Student: What surface does this nanobody cover on its target, a DUF1330 domain-containing protein from Alphaproteobacteria?

Target sequence: MPAYMVILAEINDPAAFRCYALKAAKLITEFGGEYIVRGIGESECLEGDWPDTTRLVISKWPSMATARAFWHSEAYAEIKKLRQGNATVRVRLIEGIEDL

Starting nanobody: EVQLVESGGGVVQPGGSLRLSCAASGFTLSVYRMYWYRQAAGIERELIATINRRSITRYVDSVKGRFTISRDNSENTMYLQMNSLRAEDTGLYYCARERVSEMYTMYWGQGTLVTVSS

Backbone model:
């Protein structure tokens, strides 16, 4: 069963956030994750309050266990410090359905 | 090819005003979020203002009420009106657009210098 890590991020300064983002992307790949939504393409708020400053990022993982291993790793704990003060994030890990 | 060219910098006394321009080519400015950054000597670039595709603007506290970001879509140009300038506003001013193909990387202009001196 694949897993999806869904991130809502309020990022006002993408250039300042970049150091965290590069290191996080590298570590995600090392743990077997893959970005499927990067939050920089076209988007449209069709209903409700969704500010333009809020970005949606989605990564796909082989399993819930693999995604948890990344999230709770010591390596990620260090990288996460780099986004402190640069973004407000909400993160949800969700089990998907079978790959087709 | 994506290009951004800033202009309108110069020397001004404290309390003065300047209007910066950012001429865009290779893309339609109105369909992207655009940014103004500045860089003082020995300091990293800092964001000062942004305007999104729906013309909603945001400013950092240090410039709020003094600076106004706007754009003219018919001229494919973004502006920064800077009023009540202070010595700490001295620096190189850049416009920027995020690159679609790489997260959090930017297209930058070459910058225009603003010097506020008494």

Tutor: It covers part of a helix, neighbouring loops and nearby strand residues, a surface mixing charged and nonpolar side chains. All structures and binding changes here are computed, not measured in a laboratory. Numbering runs sequentially along each chain and follows no antibody scheme.

Student: The binder's Asn52, in CDR2, hydrogen-bonds to the target's loop residue Asp52. Assume N52Y is introduced. Is binding predicted to drop?

Tutor: No, it's predicted to rise, and this becomes the best design so far. Tyr52 rests against target Asp52 and Thr53, so broader contact probably outweighs the lost hydrogen bond. Elsewhere, binder Glu102 gains a salt bridge to target Arg18.

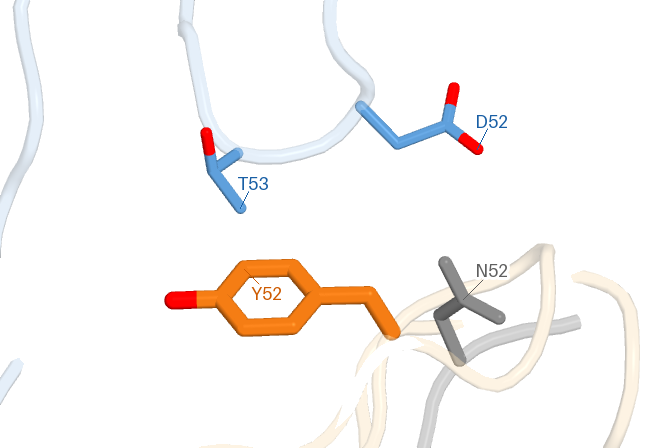
N52Y beside target Asp52 and Thr53, with the old side chain gray, the new one orange and target residues blue. The close-ups each come from a single predicted structure, whose polar contacts are dashed; a bond that most other predictions lack is treated as absent in the text.

Student: In CDR3, Glu98 touches target Pro14 and forms a salt bridge with target Arg55. Is E98R favourable or unfavourable?

Tutor: Strongly unfavourable in the prediction, so Glu98 stays. The candidate has no reliable placement on the target. Replacing an attraction to Arg55 with a repulsion is the likely cause.

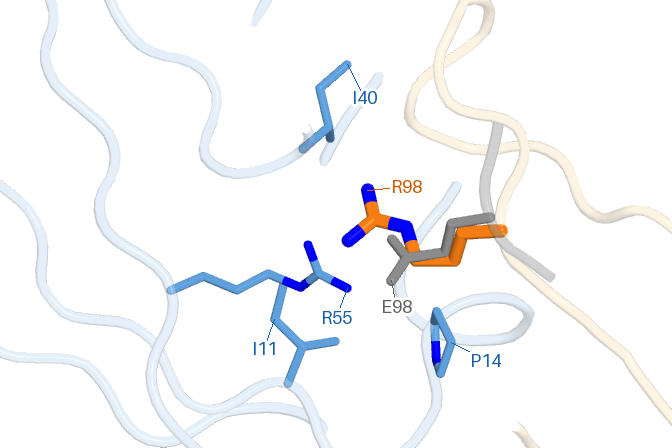
E98R with target Pro14, Ile40 and Arg55.

Student: Back to the binder's Tyr52, lying against target Asp52 and Thr53. How does binding shift, if at all, with Y52T?

Tutor: Predicted binding shifts downward, so tyrosine is kept. Threonine reaches only Asp52, suggesting that a short side chain covers this loop less well than a ring.

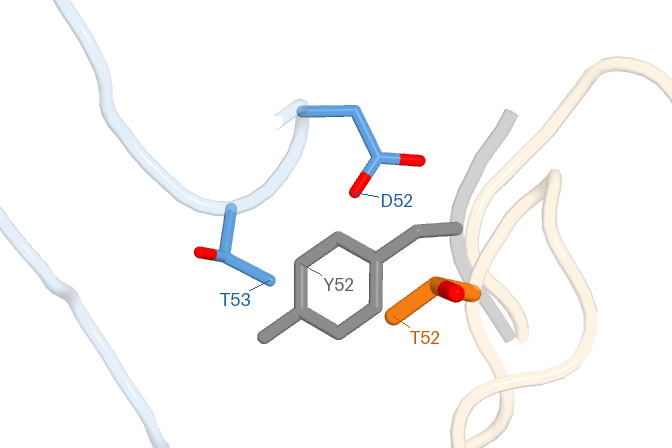
Y52T with target Asp52 and Thr53.

Student: Arg33 in CDR1 hydrogen-bonds to the backbone of target Asp52 and Thr54, while binder Ser101 grazes target Arg38. True or false: R33K/S101W would favour binding.

Tutor: False; modelled binding is far worse, no dependable pose emerges, and both edits are dropped. Lysine may miss arginine's hydrogen bonds, or tryptophan may crowd the interface, but their effects can't be separated.

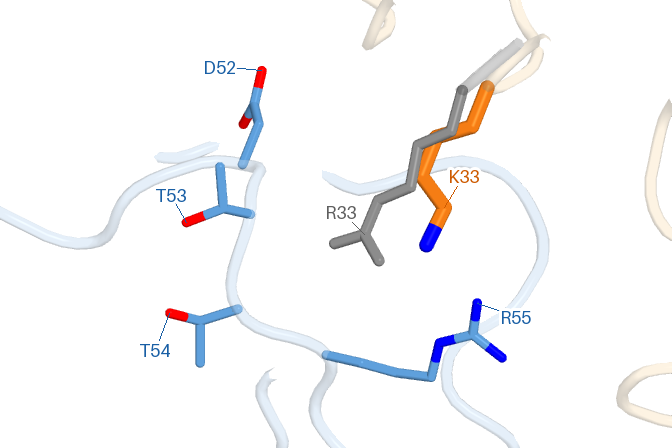
R33K with target Asp52, Thr54 and Arg55.

Student: In CDR3, Glu102 pairs with target Arg18, and Met106 touches target Pro14. Does E102Q/M106F raise, lower or preserve binding?

Tutor: It lowers predicted binding and isn't kept. Phe106 touches target Pro14 and Ala15, but Gln102 finds no lasting partner, and binder Glu98 slips off Pro14. The missing salt bridge may contribute, though neither edit is isolated.

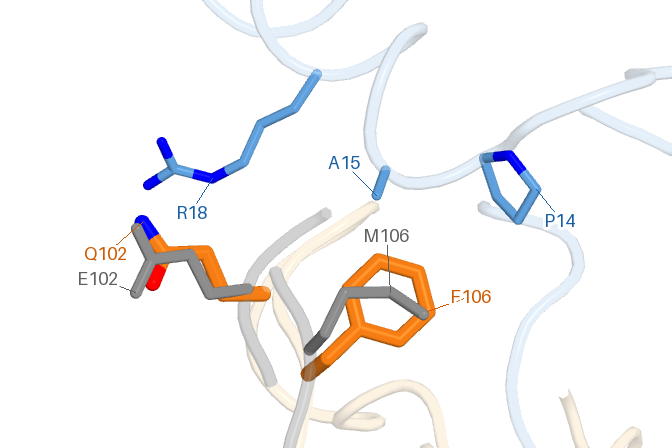
E102Q/M106F with target Pro14, Ala15 and Arg18.

Student: Besides bonding to the target backbone, binder Arg33 sits near the like-charged target Arg55. Thr50 in CDR2 has no consistent contact. How does R33F/T50I look?

Tutor: Unremarkable, with predicted binding about unchanged, so neither is adopted. Phe33 lies against target Thr53 and Arg55, and Ile50 brushes target Asn12. New packing and relief from repulsion may offset the lost hydrogen bonds, along with a lost salt bridge from binder Arg58 to target Glu10.

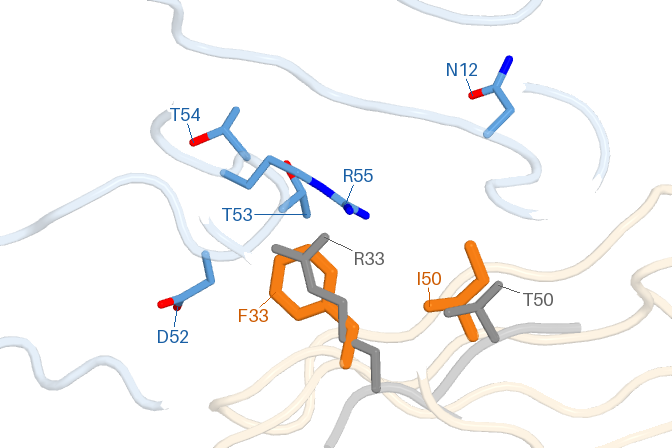
R33F/T50I with target Asn12, Thr53 and Arg55.

Student: Suppose M106W replaces the binder's methionine against target Pro14. Is binding predicted to drop?

Tutor: No, it's predicted to stay level, and methionine remains. Trp106 reaches target Pro14 and Ala15, while binder Glu102 loses its salt bridge. There seems to be room for a ring here, without net benefit.

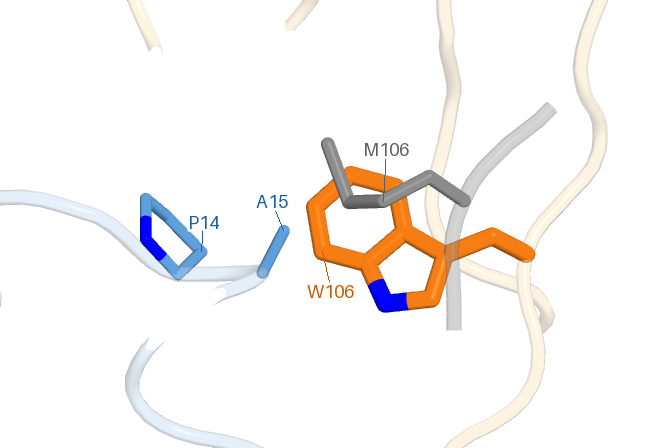
M106W with target Pro14 and Ala15.

Student: Binder Thr50 still lacks a regular partner, and Thr105 in CDR3 leans on Arg18 in the target helix. Is T50S/T105N favourable or unfavourable?

Tutor: Unfavourable, as modelled, so both threonines stay. Ser50 also lacks a partner, and Asn105 still meets Arg18. The cost may be indirect: binder Tyr52 loses contact with target Thr53, and the binder's Glu102 salt bridge disappears.

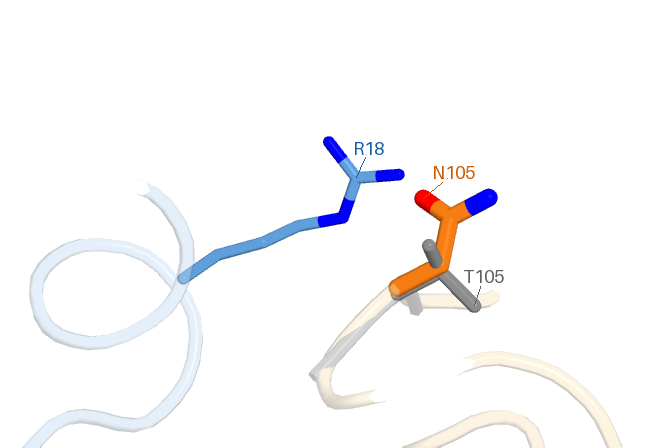
T105N with target Arg18.

Student: The binder's Tyr35, in CDR1, rests on target Pro14. How does binding shift with Y35N?

Tutor: It shifts sharply downward in the prediction, leaving the binder's position uncertain, so Tyr35 is retained. Aromatic rings fit well against proline, and a small, polar asparagine probably can't supply that surface.

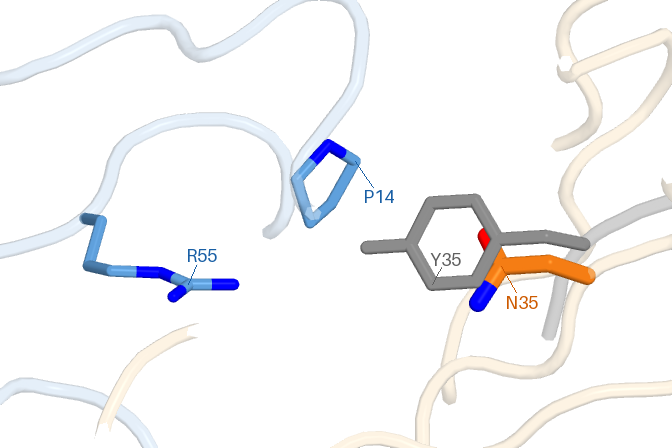
Y35N with target Pro14 and Arg55.

Student: Tyr104 in CDR3 touches target Ile11, Pro14, Phe17, Arg18 and Ala21. True or false: Y104V would favour binding.

Tutor: False; computed binding is about the same, and tyrosine stays. Val104 keeps only Arg18 and Ala21, so its own contacts don't explain the tolerance. New ones elsewhere, including a backbone hydrogen bond from binder Arg54 to target Asp52, may compensate.

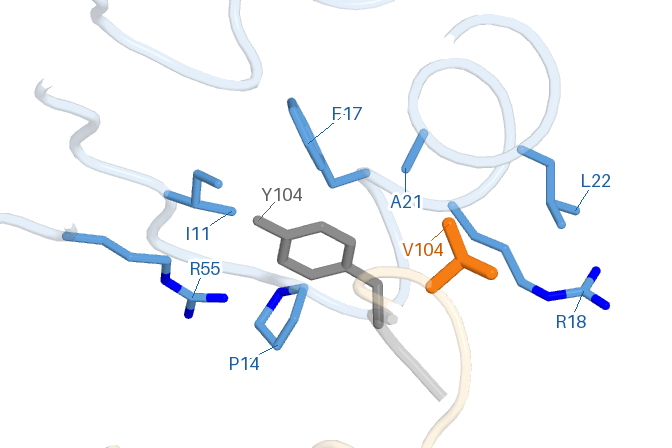
Y104V with target Ile11, Pro14, Phe17, Arg18 and Ala21.

Student: Binder Tyr52 covers target Asp52 and Thr53. Met103 in CDR3 touches the target's Tyr35 and Arg38, and its backbone bonds to target Arg18. Does Y52F/M103F raise, lower or preserve binding?

Tutor: It raises predicted binding, giving a new best design so far. Phe52 holds the same contacts without a hydroxyl. Phe103 keeps methionine's contacts and adds Leu22 and Ala25 on the target helix. Covering that nonpolar patch plausibly helps, although the credit belongs to the pair.

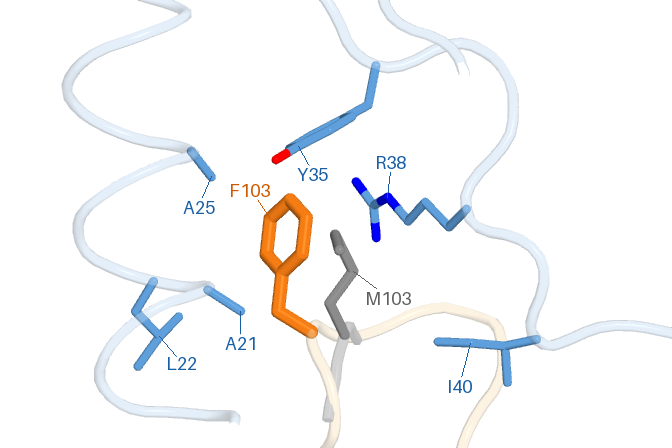
M103F with target Leu22, Ala25, Tyr35 and Arg38.

Student: Binder Tyr104 still sits among target Ile11, Pro14, Phe17, Arg18 and Ala21. How does Y104R look?

Tutor: Poor; predicted binding deteriorates, and the edit is set aside. Arg104 touches only Arg18. Since valine is tolerated, the trouble is probably a positive charge on a mostly nonpolar patch beside a target arginine, more than the loss of the ring.

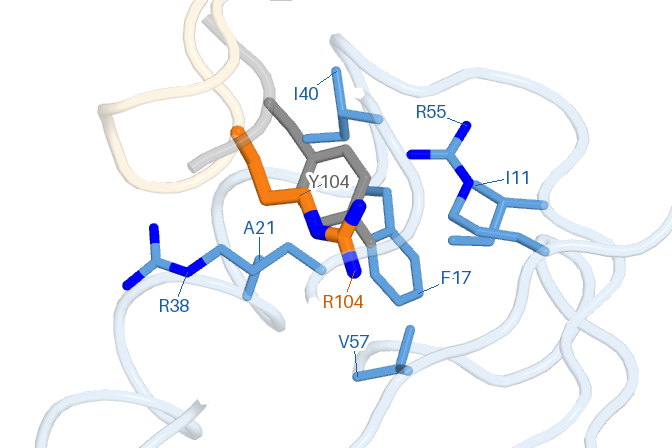
Y104R with target Ile11, Phe17, Ala21, Arg38 and Arg55.

Student: Arg54 in CDR2 lies against target Asp52 and bonds to it through its own backbone. With R54K, is binding predicted to drop?

Tutor: No, it's predicted to hold steady, and arginine stays. Lys54 still touches Asp52, while the backbone of binder Arg53 now supplies a hydrogen bond to it, perhaps an even exchange.

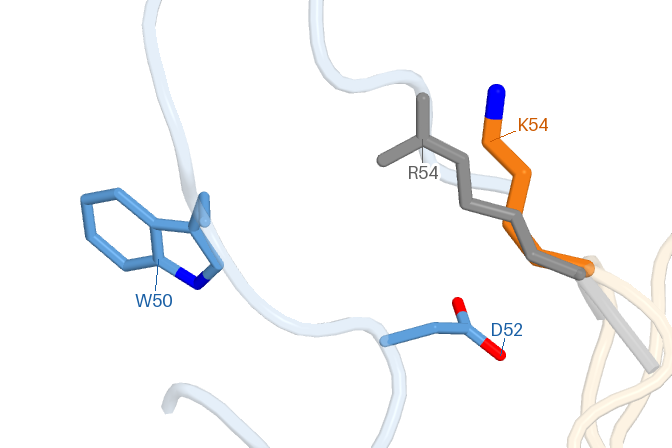
R54K with target Trp50 and Asp52.

Student: Ile56, also in CDR2, touches target Thr53. Is I56T favourable or unfavourable?

Tutor: Strongly favourable in the prediction, making this the best design so far. Thr56 hydrogen-bonds to target Asp52 through both side chain and backbone. Binder Arg53 gains bonds to the backbone of target Gly39 and Ile40, and binder Arg54 to that of target Trp50. A small hydroxyl-bearing residue suits a carboxylate and may let CDR2 settle closer.

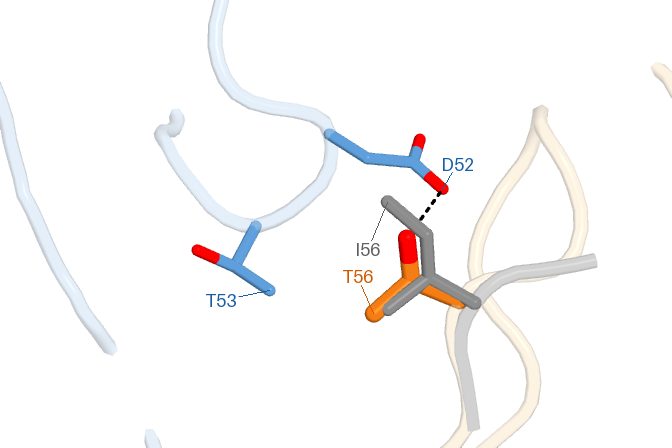
I56T with target Asp52 and Thr53.

Student: Val31 in CDR1 contacts the target's loop residue Glu42. How does binding shift with V31K?

Tutor: It isn't expected to shift appreciably, so valine remains. Lys31 keeps the contact and adds a salt bridge to Glu42. Such a pair may gain little when water already satisfies both charges.

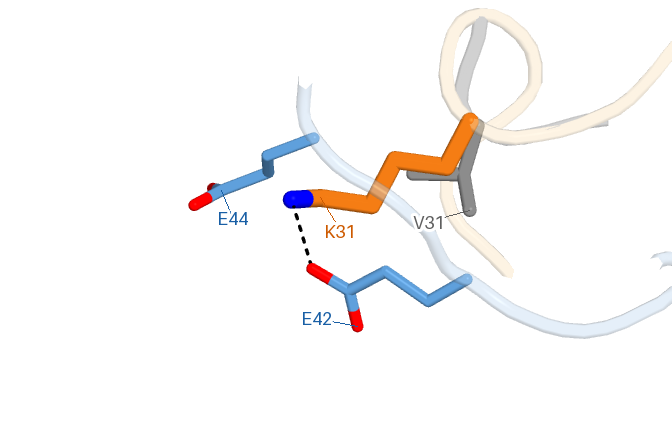
V31K with target Glu42 and Glu44.

Student: Arg58 in CDR2 makes a salt bridge with target Glu10 and a hydrogen bond to target Asn12. True or false: R58G would favour binding.

Tutor: False; predicted binding falls steeply, and Arg58 is kept. Glycine makes no stable contact with the target. Losing both polar links probably matters, and the added flexibility may also loosen CDR2.

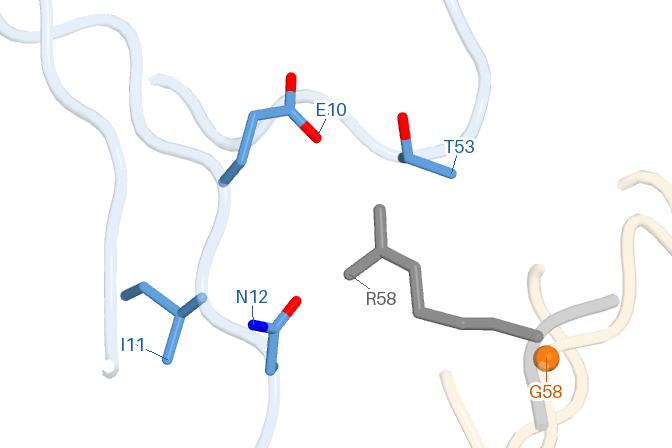
R58G with target Glu10 and Asn12.

Student: Which design comes out best overall?

Tutor: The one carrying N52F/I56T/M103F relative to the start. Its predicted binding is far better, and its interface is modelled with confidence.

Final sequence: EVQLVESGGGVVQPGGSLRLSCAASGFTLSVYRMYWYRQAAGIERELIATIFRRSTTRYVDSVKGRFTISRDNSENTMYLQMNSLRAEDTGLYYCARERVSEFYTMYWGQGTLVTVSS

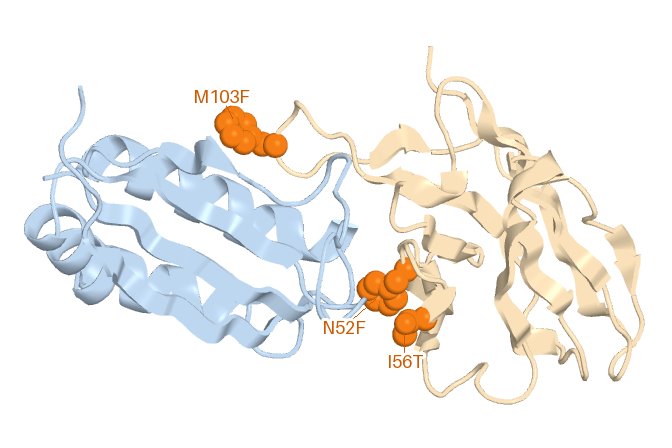
The whole final complex, with the target pale blue, the binder pale orange and side chains that differ from the start as orange spheres.

Student: What does this target want from a binder?

Tutor: At the target's Asp52 and Thr53 loop, the predictions favour an aromatic ring at binder position 52 and a small hydrogen-bonding threonine at 56. Along the target helix they favour uncharged, largely nonpolar side chains: tyrosine or valine at binder position 104, and Phe103, though that is assessed only together with Phe52. They also favour keeping binder Tyr35 against target Pro14, binder Glu98 opposite target Arg55, and binder Arg58 beside target Glu10 and Asn12.

They argue against arginine at binder positions 98 and 104, and against small replacements at 35, 52 and 58. An extra contact alone isn't enough, since a larger ring at 106 or a new salt bridge at 31 leaves predicted binding about level.